# Reshaping a helical minibinder against a KilA-N domain protein

A lone phenylalanine stands out among the leucines and isoleucines of this mostly helical site. The target was a bacterial KilA-N DNA-binding domain-containing protein, and the binder was a 64-residue minibinder with three helices.

Target sequence: MAKKESLTPLGRIEHLIQLIRDHRVILDADLARLYGVATKALNQAVKRNRKRFPPDFMFRLTEEEKNEVVTACDHLSRLRFSPVLPCAFTEHGAIMLANVLNSERAVKASVQVVRAFVRLREVLASNRELVHKLAELERRTASHDEQIQAIFEAIRQLLNPPEPPRKKIGFRVRDGRSTHGVERRGGHR

Starting binder: ESKKERRKRELKIFSSALMQFLLKTFDLPEEEKKEKLKKMVDEYEKEADEDMKKFYEEVKELLQ

Here is the predicted structure of the unmutated complex.
């Protein structure tokens, strides 16, 4: 059967994945659209199968987390006016939800959801220092001058990532902490 | 809430937006990332007070 590849009206699934509490998650409304169910039906399925959704599969956002996500993501702006706090689903939670829903649409979409999480994992691994820096900025309440400088550095890395794929030559003796150093990617020193 | 605390909060929100931006643009060419980032900054600048406007203008200078 030829398959019409209109994966999602929301664009690429990776764009639906958020970073909340250091977890990669998809919010319930987005996951419901991907799986072809109403958000209410999704929530009812979770309630009927609560024991299959431990806290590392699914959690409810706090009001503050909701506000941060709504401000940071244009496609979530409608959540600003919802009185209900959304639930977030990790990769395992999204897979479990597809199993619980057990519809052709949900099963098919869950494969694409898993692939999106894999691709995102690769992006995060390739940008680990930048991701760590941004996560630190998100948690800090310290001096705003330090925040501003770190934001400028993060923007430079976003636009022009450091040279990750250098030819790794093993015979750069032991001044491997070499110090021509100015263009060294910062980090610790 | 004091002006200083509001500013710190707005910087935290913008930092979170940069994280989401990375996730959405990781595979785009540099020039396309610049254009999308400029649009994002323009949106945040619209609601900014005087102090945060200065910050967003500096960000836009980094973008050209």

However believable they look, the structures and binding effects here were all computed, and none was measured.

At the start, binder helix 1 ran along the site, helix 2 reached the target's Leu158 and Leu159, and helix 3 covered that phenylalanine, Phe152. Each variant was built on, and compared with, the best design so far, called the template. Swaps always refer to the binder.

## Gln20Glu and Phe26Thr

Gln20Glu with Phe26Thr was predicted to destabilize the complex. Gln20 had hydrogen-bonded to the target's Gln18, and Phe26, in a loop, had rested on the target's Val123. The variant could not be placed reliably, so either the new charge or the lost ring may have been responsible. The template stayed.

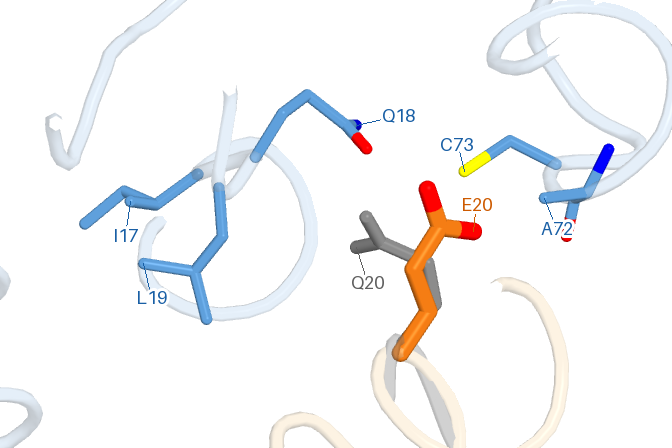
Gln20Glu laid onto the earlier pose near target Gln18 and Leu19, with the old side chain gray, the new one orange and target residues blue. The close-ups each come from a single predicted structure, whose polar contacts are dashed; the text counts only contacts that most of the models share.

## Lys4Ser and Ser15Val

Together, Lys4Ser and Ser15Val were predicted to stabilize the complex, and both were kept. Position 4 made no consistent contact before or after. Ser15 had met only the target's Leu137, whereas valine also reached target Leu134, Glu138 and Ile151. A branched hydrocarbon plausibly suited this greasy patch better than a hydroxyl, though it was not tested alone.

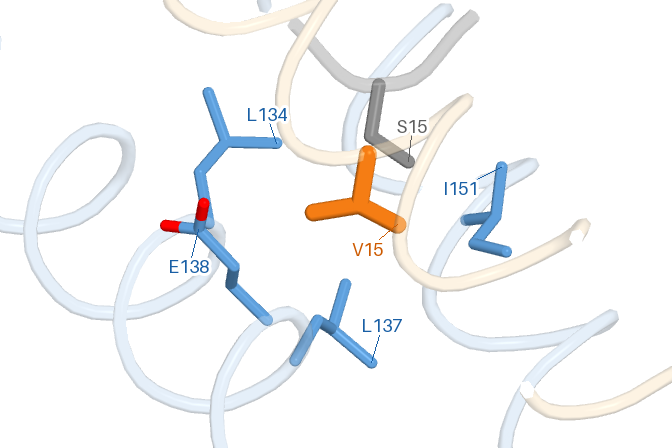
Ser15Val among target Leu134, Leu137, Glu138 and Ile151.

## Met19Arg and Glu30Gln

The complex was predicted to gain stability from Met19Arg plus Glu30Gln, which became the template. Met19 had lain against target Leu19, Val131 and Leu134. Arginine kept both leucines, traded Val131 for Ala135, and formed salt bridges with target Asp22 and Glu138. Its long stem and charged tip seemed well matched to a hydrophobic patch with acidic edges. In helix 2, Gln30 settled against the target's Leu159, which glutamate had only grazed.

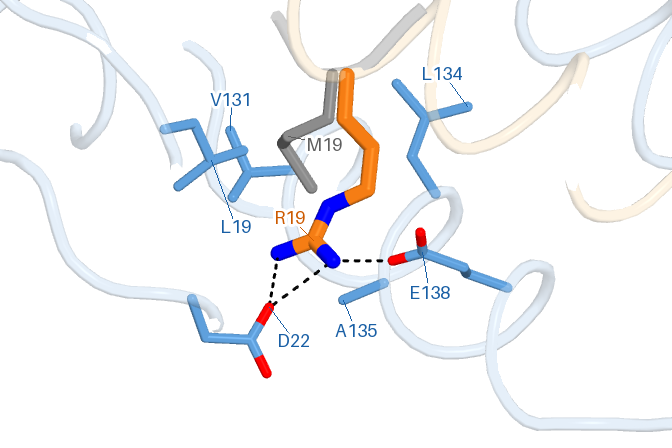
Met19Arg with target Leu19, Asp22, Leu134 and Glu138.

## Gln20Glu, Phe21Ile and Asp27Tyr

Combining Gln20Glu, Phe21Ile and Asp27Tyr was predicted to destabilize the complex severely. In the template, Gln20 hydrogen-bonded to the backbone of target Leu19, Phe21 covered target Leu158, and Asp27 paired with target Arg12 and His15. Tyrosine could not supply the salt bridge to Arg12, but without a trustworthy pose no single cause emerged. None was kept.

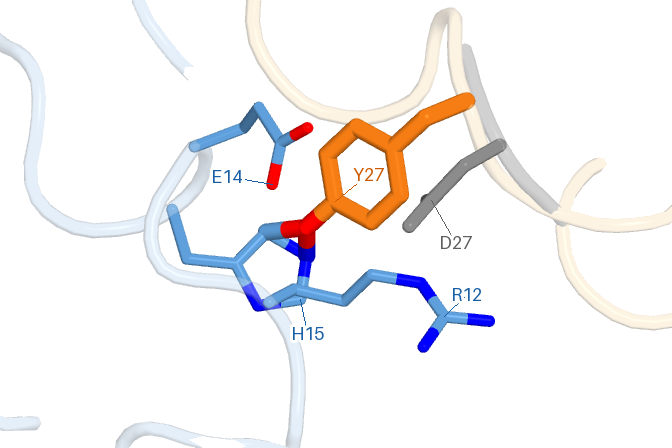
Asp27Tyr near target Arg12, Glu14 and His15.

## Gln20Leu and Lys24Arg

For Gln20Leu with Lys24Arg, the prediction was strong destabilization, and the template stood. Leu20 touched the target's Gln18 but gave up glutamine's hydrogen bond to the backbone of target Leu19. Arg24, like lysine, bonded to target His15 and Gln18. These modest changes did not explain so large a drop.

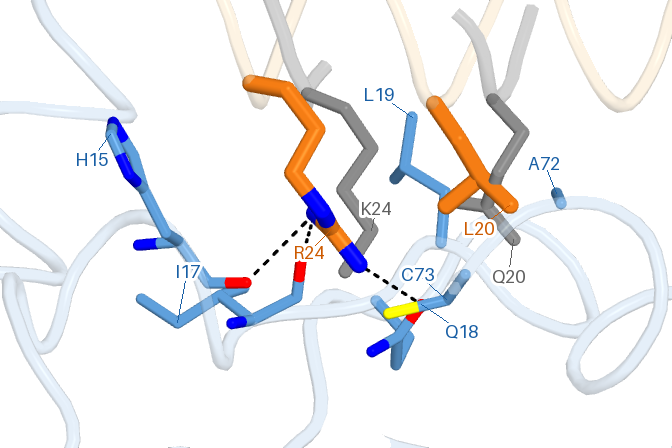
Lys24Arg and Gln20Leu beside target His15, Gln18 and Leu19.

## Lys34Phe and Leu62Met

Lys34Phe and Leu62Met were predicted to leave the complex far less stable and were discarded. Lys34 in helix 2 had brushed target Leu159, while Leu62 in helix 3 had leaned on target Phe152. Both replacements were hydrophobic, yet no dependable pose resulted. Shape may have mattered more than greasiness.

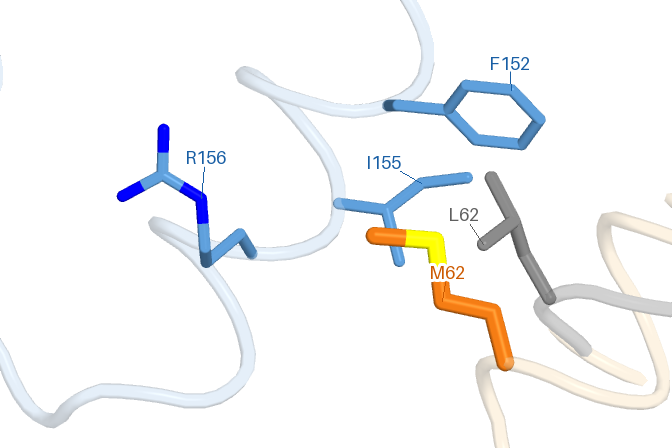
Leu62Met near target Phe152, Ile155 and Arg156.

## Gln20Asp, Glu58Leu and Leu62Phe

A large destabilization was predicted for Gln20Asp, Glu58Leu and Leu62Phe, so none carried forward. Glu58 and Leu62 had both contacted the target's Phe152, and Gln20 the target's Leu19. The variant's placement was uncertain. An acid at position 20 had again accompanied a loss, though crowding around Phe152 was also plausible.

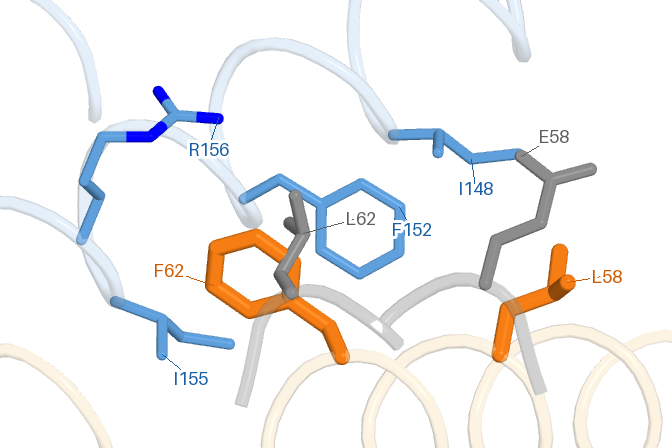
Leu62Phe and Glu58Leu near target Ile148, Phe152 and Ile155.

## Arg7Met, Lys8Glu and Lys24Arg

Arg7Met, Lys8Glu and Lys24Arg were predicted to stabilize the complex and entered the template. Met7 kept arginine's contact with target His144, while Glu8 only skimmed that histidine and its neighbors, including target Arg140. Less positive charge there may have helped. Arg24 still bonded to target His15, but exchanged the bond to target Gln18 for one to the backbone of target Ala72. Lys24Arg had now appeared in both a loss and a gain, leaving its own effect unclear.

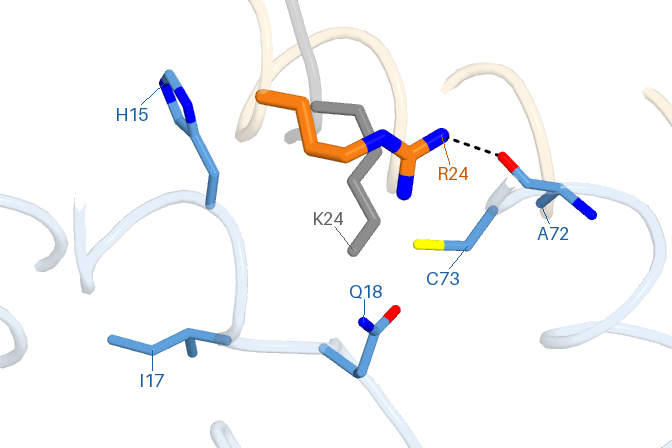
Lys24Arg with target His15, Gln18 and Ala72.

## Leu11Tyr and Leu18Trp

With Leu11Tyr and Leu18Trp, predicted stability fell sharply, and neither was retained. Leu11 had nestled among target His144, Gln147, Ile148 and Ile151, and Leu18 between target Leu134 and Ile155. No convincing pose was found, perhaps because large rings could not fit where leucines had.

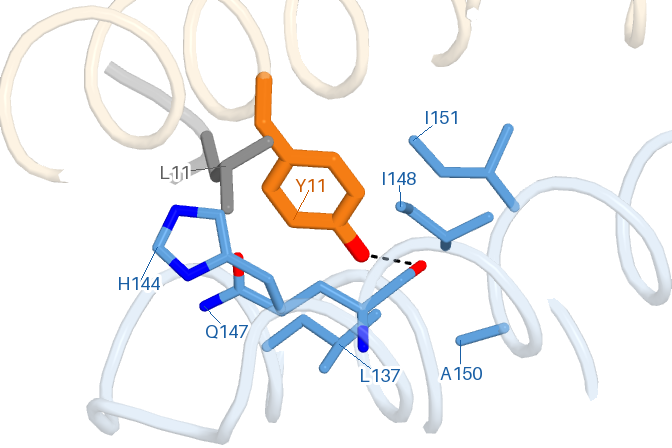
Leu11Tyr near target His144, Gln147, Ile148 and Ile151.

## Glu8Arg and Lys12Leu

The pair Glu8Arg and Lys12Leu was predicted to destabilize the complex greatly and was dropped. Arg8 remained at the fringe, returning positive charge near the target's Arg140. Leu12 still touched target Glu138 but lost lysine's hydrogen bond to the Arg140 backbone. Both swaps arguably worsened the charge match, despite a new bond from binder Ser4 to target His144.

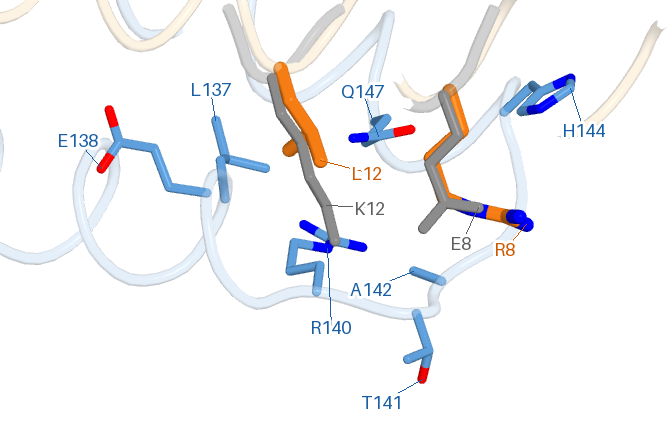
Lys12Leu and Glu8Arg near target Glu138, Arg140 and His144.

## Ser16Leu, Gln20Leu and Pro29Ser

Stabilization was predicted for Ser16Leu, Gln20Leu and Pro29Ser, and all three were adopted. Position 16 exchanged a hydrogen bond to target Glu138 for broader contact with target Glu68, Ala72 and Glu138. Leu20 lay against target Gln18 and Leu19 without glutamine's backbone bond, and loop position 29 stayed off the interface. Added nonpolar contact may have outweighed the lost bonds. Gln20Leu's earlier setback evidently depended on context.

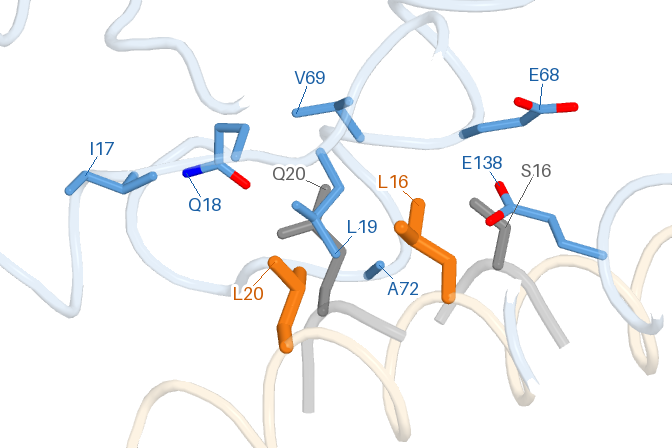
Gln20Leu and Ser16Leu with target Gln18, Leu19, Glu68, Ala72 and Glu138.

## Ala17Ser and Leu23Lys

Ala17Ser with Leu23Lys was predicted to make the complex much less stable, leaving the template unchanged. Ser17 lost alanine's faint contact with target Ala72. Leu23 had sat among target Leu19, Leu120 and Leu124, whereas lysine met only target Val131. A charge was probably a poor fit for that leucine cluster. Binder Ile13 and Leu16 also lost contact with target Thr71 and Ala72, respectively.

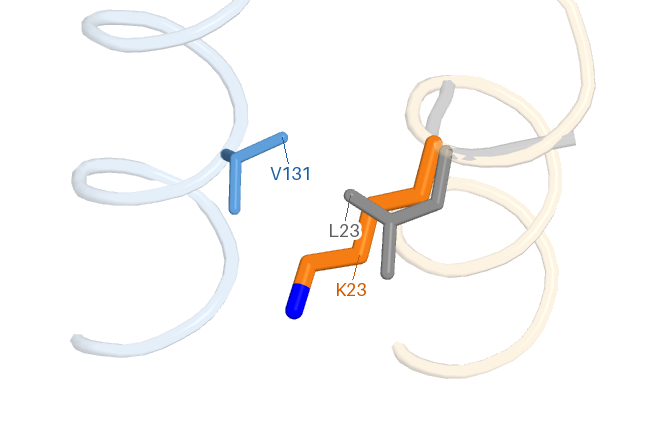
Leu23Lys near target Val131, with the old binder laid onto the new pose.

## Phe14Val and Phe55Trp

Phe14Val plus Phe55Trp brought a large predicted destabilization and was set aside. Phe14 had spanned target Ile151 and Ile155, but valine scarcely reached Ile151. Trp55 hydrogen-bonded to the backbone of target Ile148 and gained Ile155, yet lost the target's Phe152, as did binder Glu58. The bigger ring apparently did not make up for the packing lost at these positions.

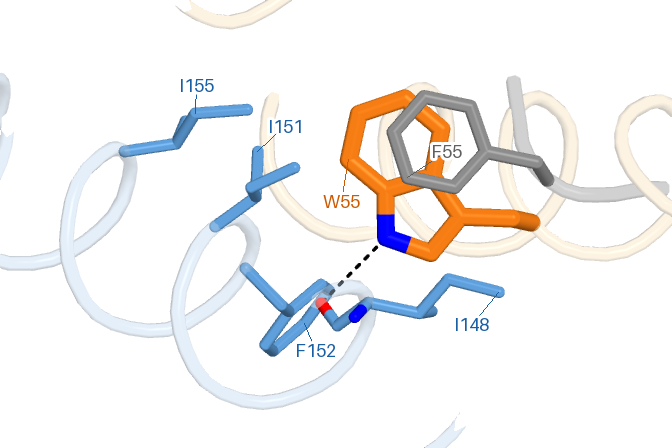
Phe55Trp with target Ile148, Ile151, Phe152 and Ile155.

## Leu11Ala, Phe21Leu and Phe55Thr

Leu11Ala, Phe21Leu and Phe55Thr were predicted to destabilize the complex heavily, and the template held. Leu11 and Phe55 had shared target Ile148 and Ile151, while Phe21 had covered target Leu158. Shrinking all three presumably stripped away too much hydrophobic surface, although the pose was too uncertain to confirm this.

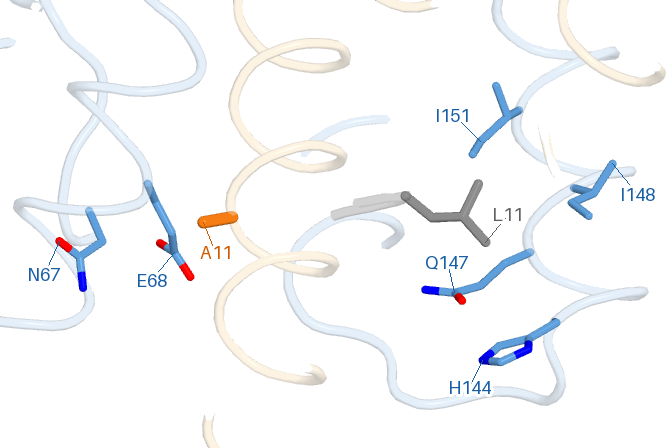
Leu11Ala laid onto the earlier pose near target Gln147, Ile148 and Ile151.

## Tyr44Arg and Glu57Arg

Tyr44Arg and Glu57Arg were predicted to stabilize the complex and were carried forward. In helix 2, Tyr44 had hydrogen-bonded to the backbone of target Thr71, and arginine bonded to the backbones of both Thr71 and Ala72. Its multiple donors suit backbone carbonyls. Position 57 had no lasting target contact either way, but its charge reversal could have contributed indirectly.

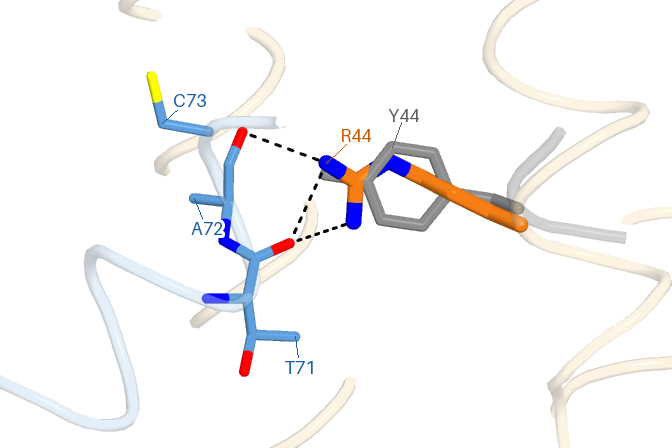
Tyr44Arg beside target Thr71, Ala72 and Cys73.

## Phe14Val, Arg19Trp and Phe55Leu

Predicted stability dropped steeply with Phe14Val, Arg19Trp and Phe55Leu, so they were not kept. The swaps removed both rings from the target's Ile151, along with the charge that had paired with target Asp22 and Glu138. With no reliable pose, the costs could not be separated.

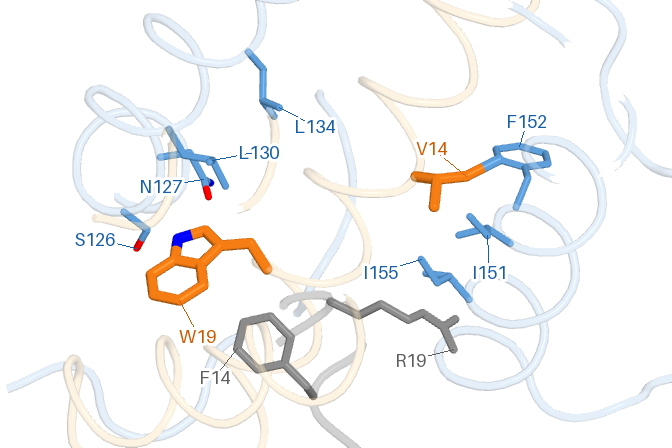
Arg19Trp and Phe14Val with target Leu130, Leu134, Ile151 and Ile155.

## Phe14Tyr and Leu37Tyr

Phe14Tyr with Leu37Tyr was predicted to destabilize the complex profoundly and was rejected. Phe14 had rested on target Ile151 and Ile155, and Leu37 in helix 2 on target Leu159. The variant had no credible placement. Hydroxyls in nonpolar surroundings, or extra bulk at position 37, might explain it.

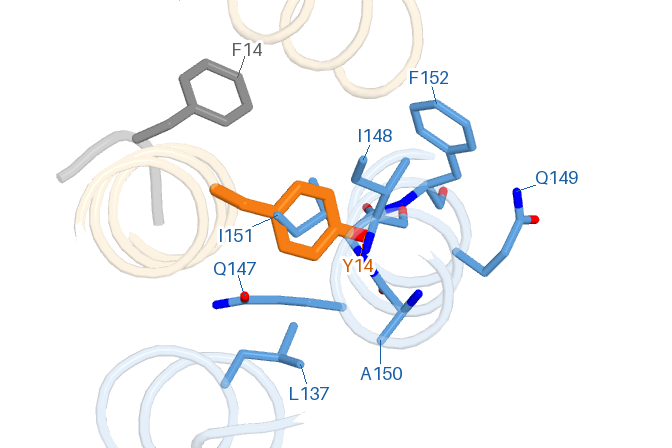
Phe14Tyr laid onto the earlier pose near target Ile148, Ile151 and Phe152.

## The final design

The best design was the template completed by Tyr44Arg and Glu57Arg. Its complex was predicted to be far more stable than the starting one, with a confidently modelled interface.

Final binder: ESKSERMERELKIFVLALRLFLLRTFDLSQEEKKEKLKKMVDEREKEADEDMKKFYREVKELLQ

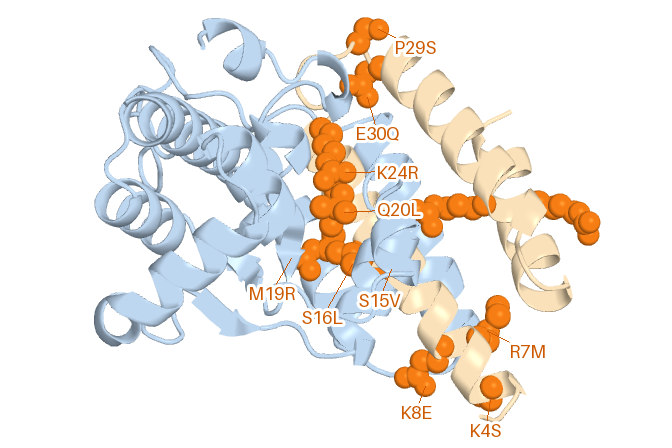
The final complex, with the target pale blue, the binder pale orange and side chains that differ from the start as orange spheres.

## What this target wants

Since swaps always came in groups, preferences at single positions remained inferences. The predictions favored a closely fitted hydrophobic core: binder Leu11, Phe14, Val15, Leu18, Phe55, Val59 and Leu62 against the target surface formed by Leu134, Leu137, Ile148, Ile151, Phe152 and Ile155. Binder Phe21 and Leu37 extended it to target Leu158 and Leu159, binder Leu23 occupied the target's leucine cluster, and binder Leu16 and Leu20 added contact alongside.

Around that core, they favored long, polar side chains with specific partners. Binder Arg19 bridged target Asp22 and Glu138, and binder Arg24 and Arg44 bonded to the target backbone near His15 and Thr71. Binder Lys12 and Asp27 paired with target Glu68 and Arg12, respectively.

They disfavored variants that enlarged or shrank core residues such as 11, 14 and 55, placed an acid at binder position 20 or a lysine at 23, or combined arginine at 8 with loss of Lys12. One possible repulsion remained untested, between binder Glu43 and target Asp74.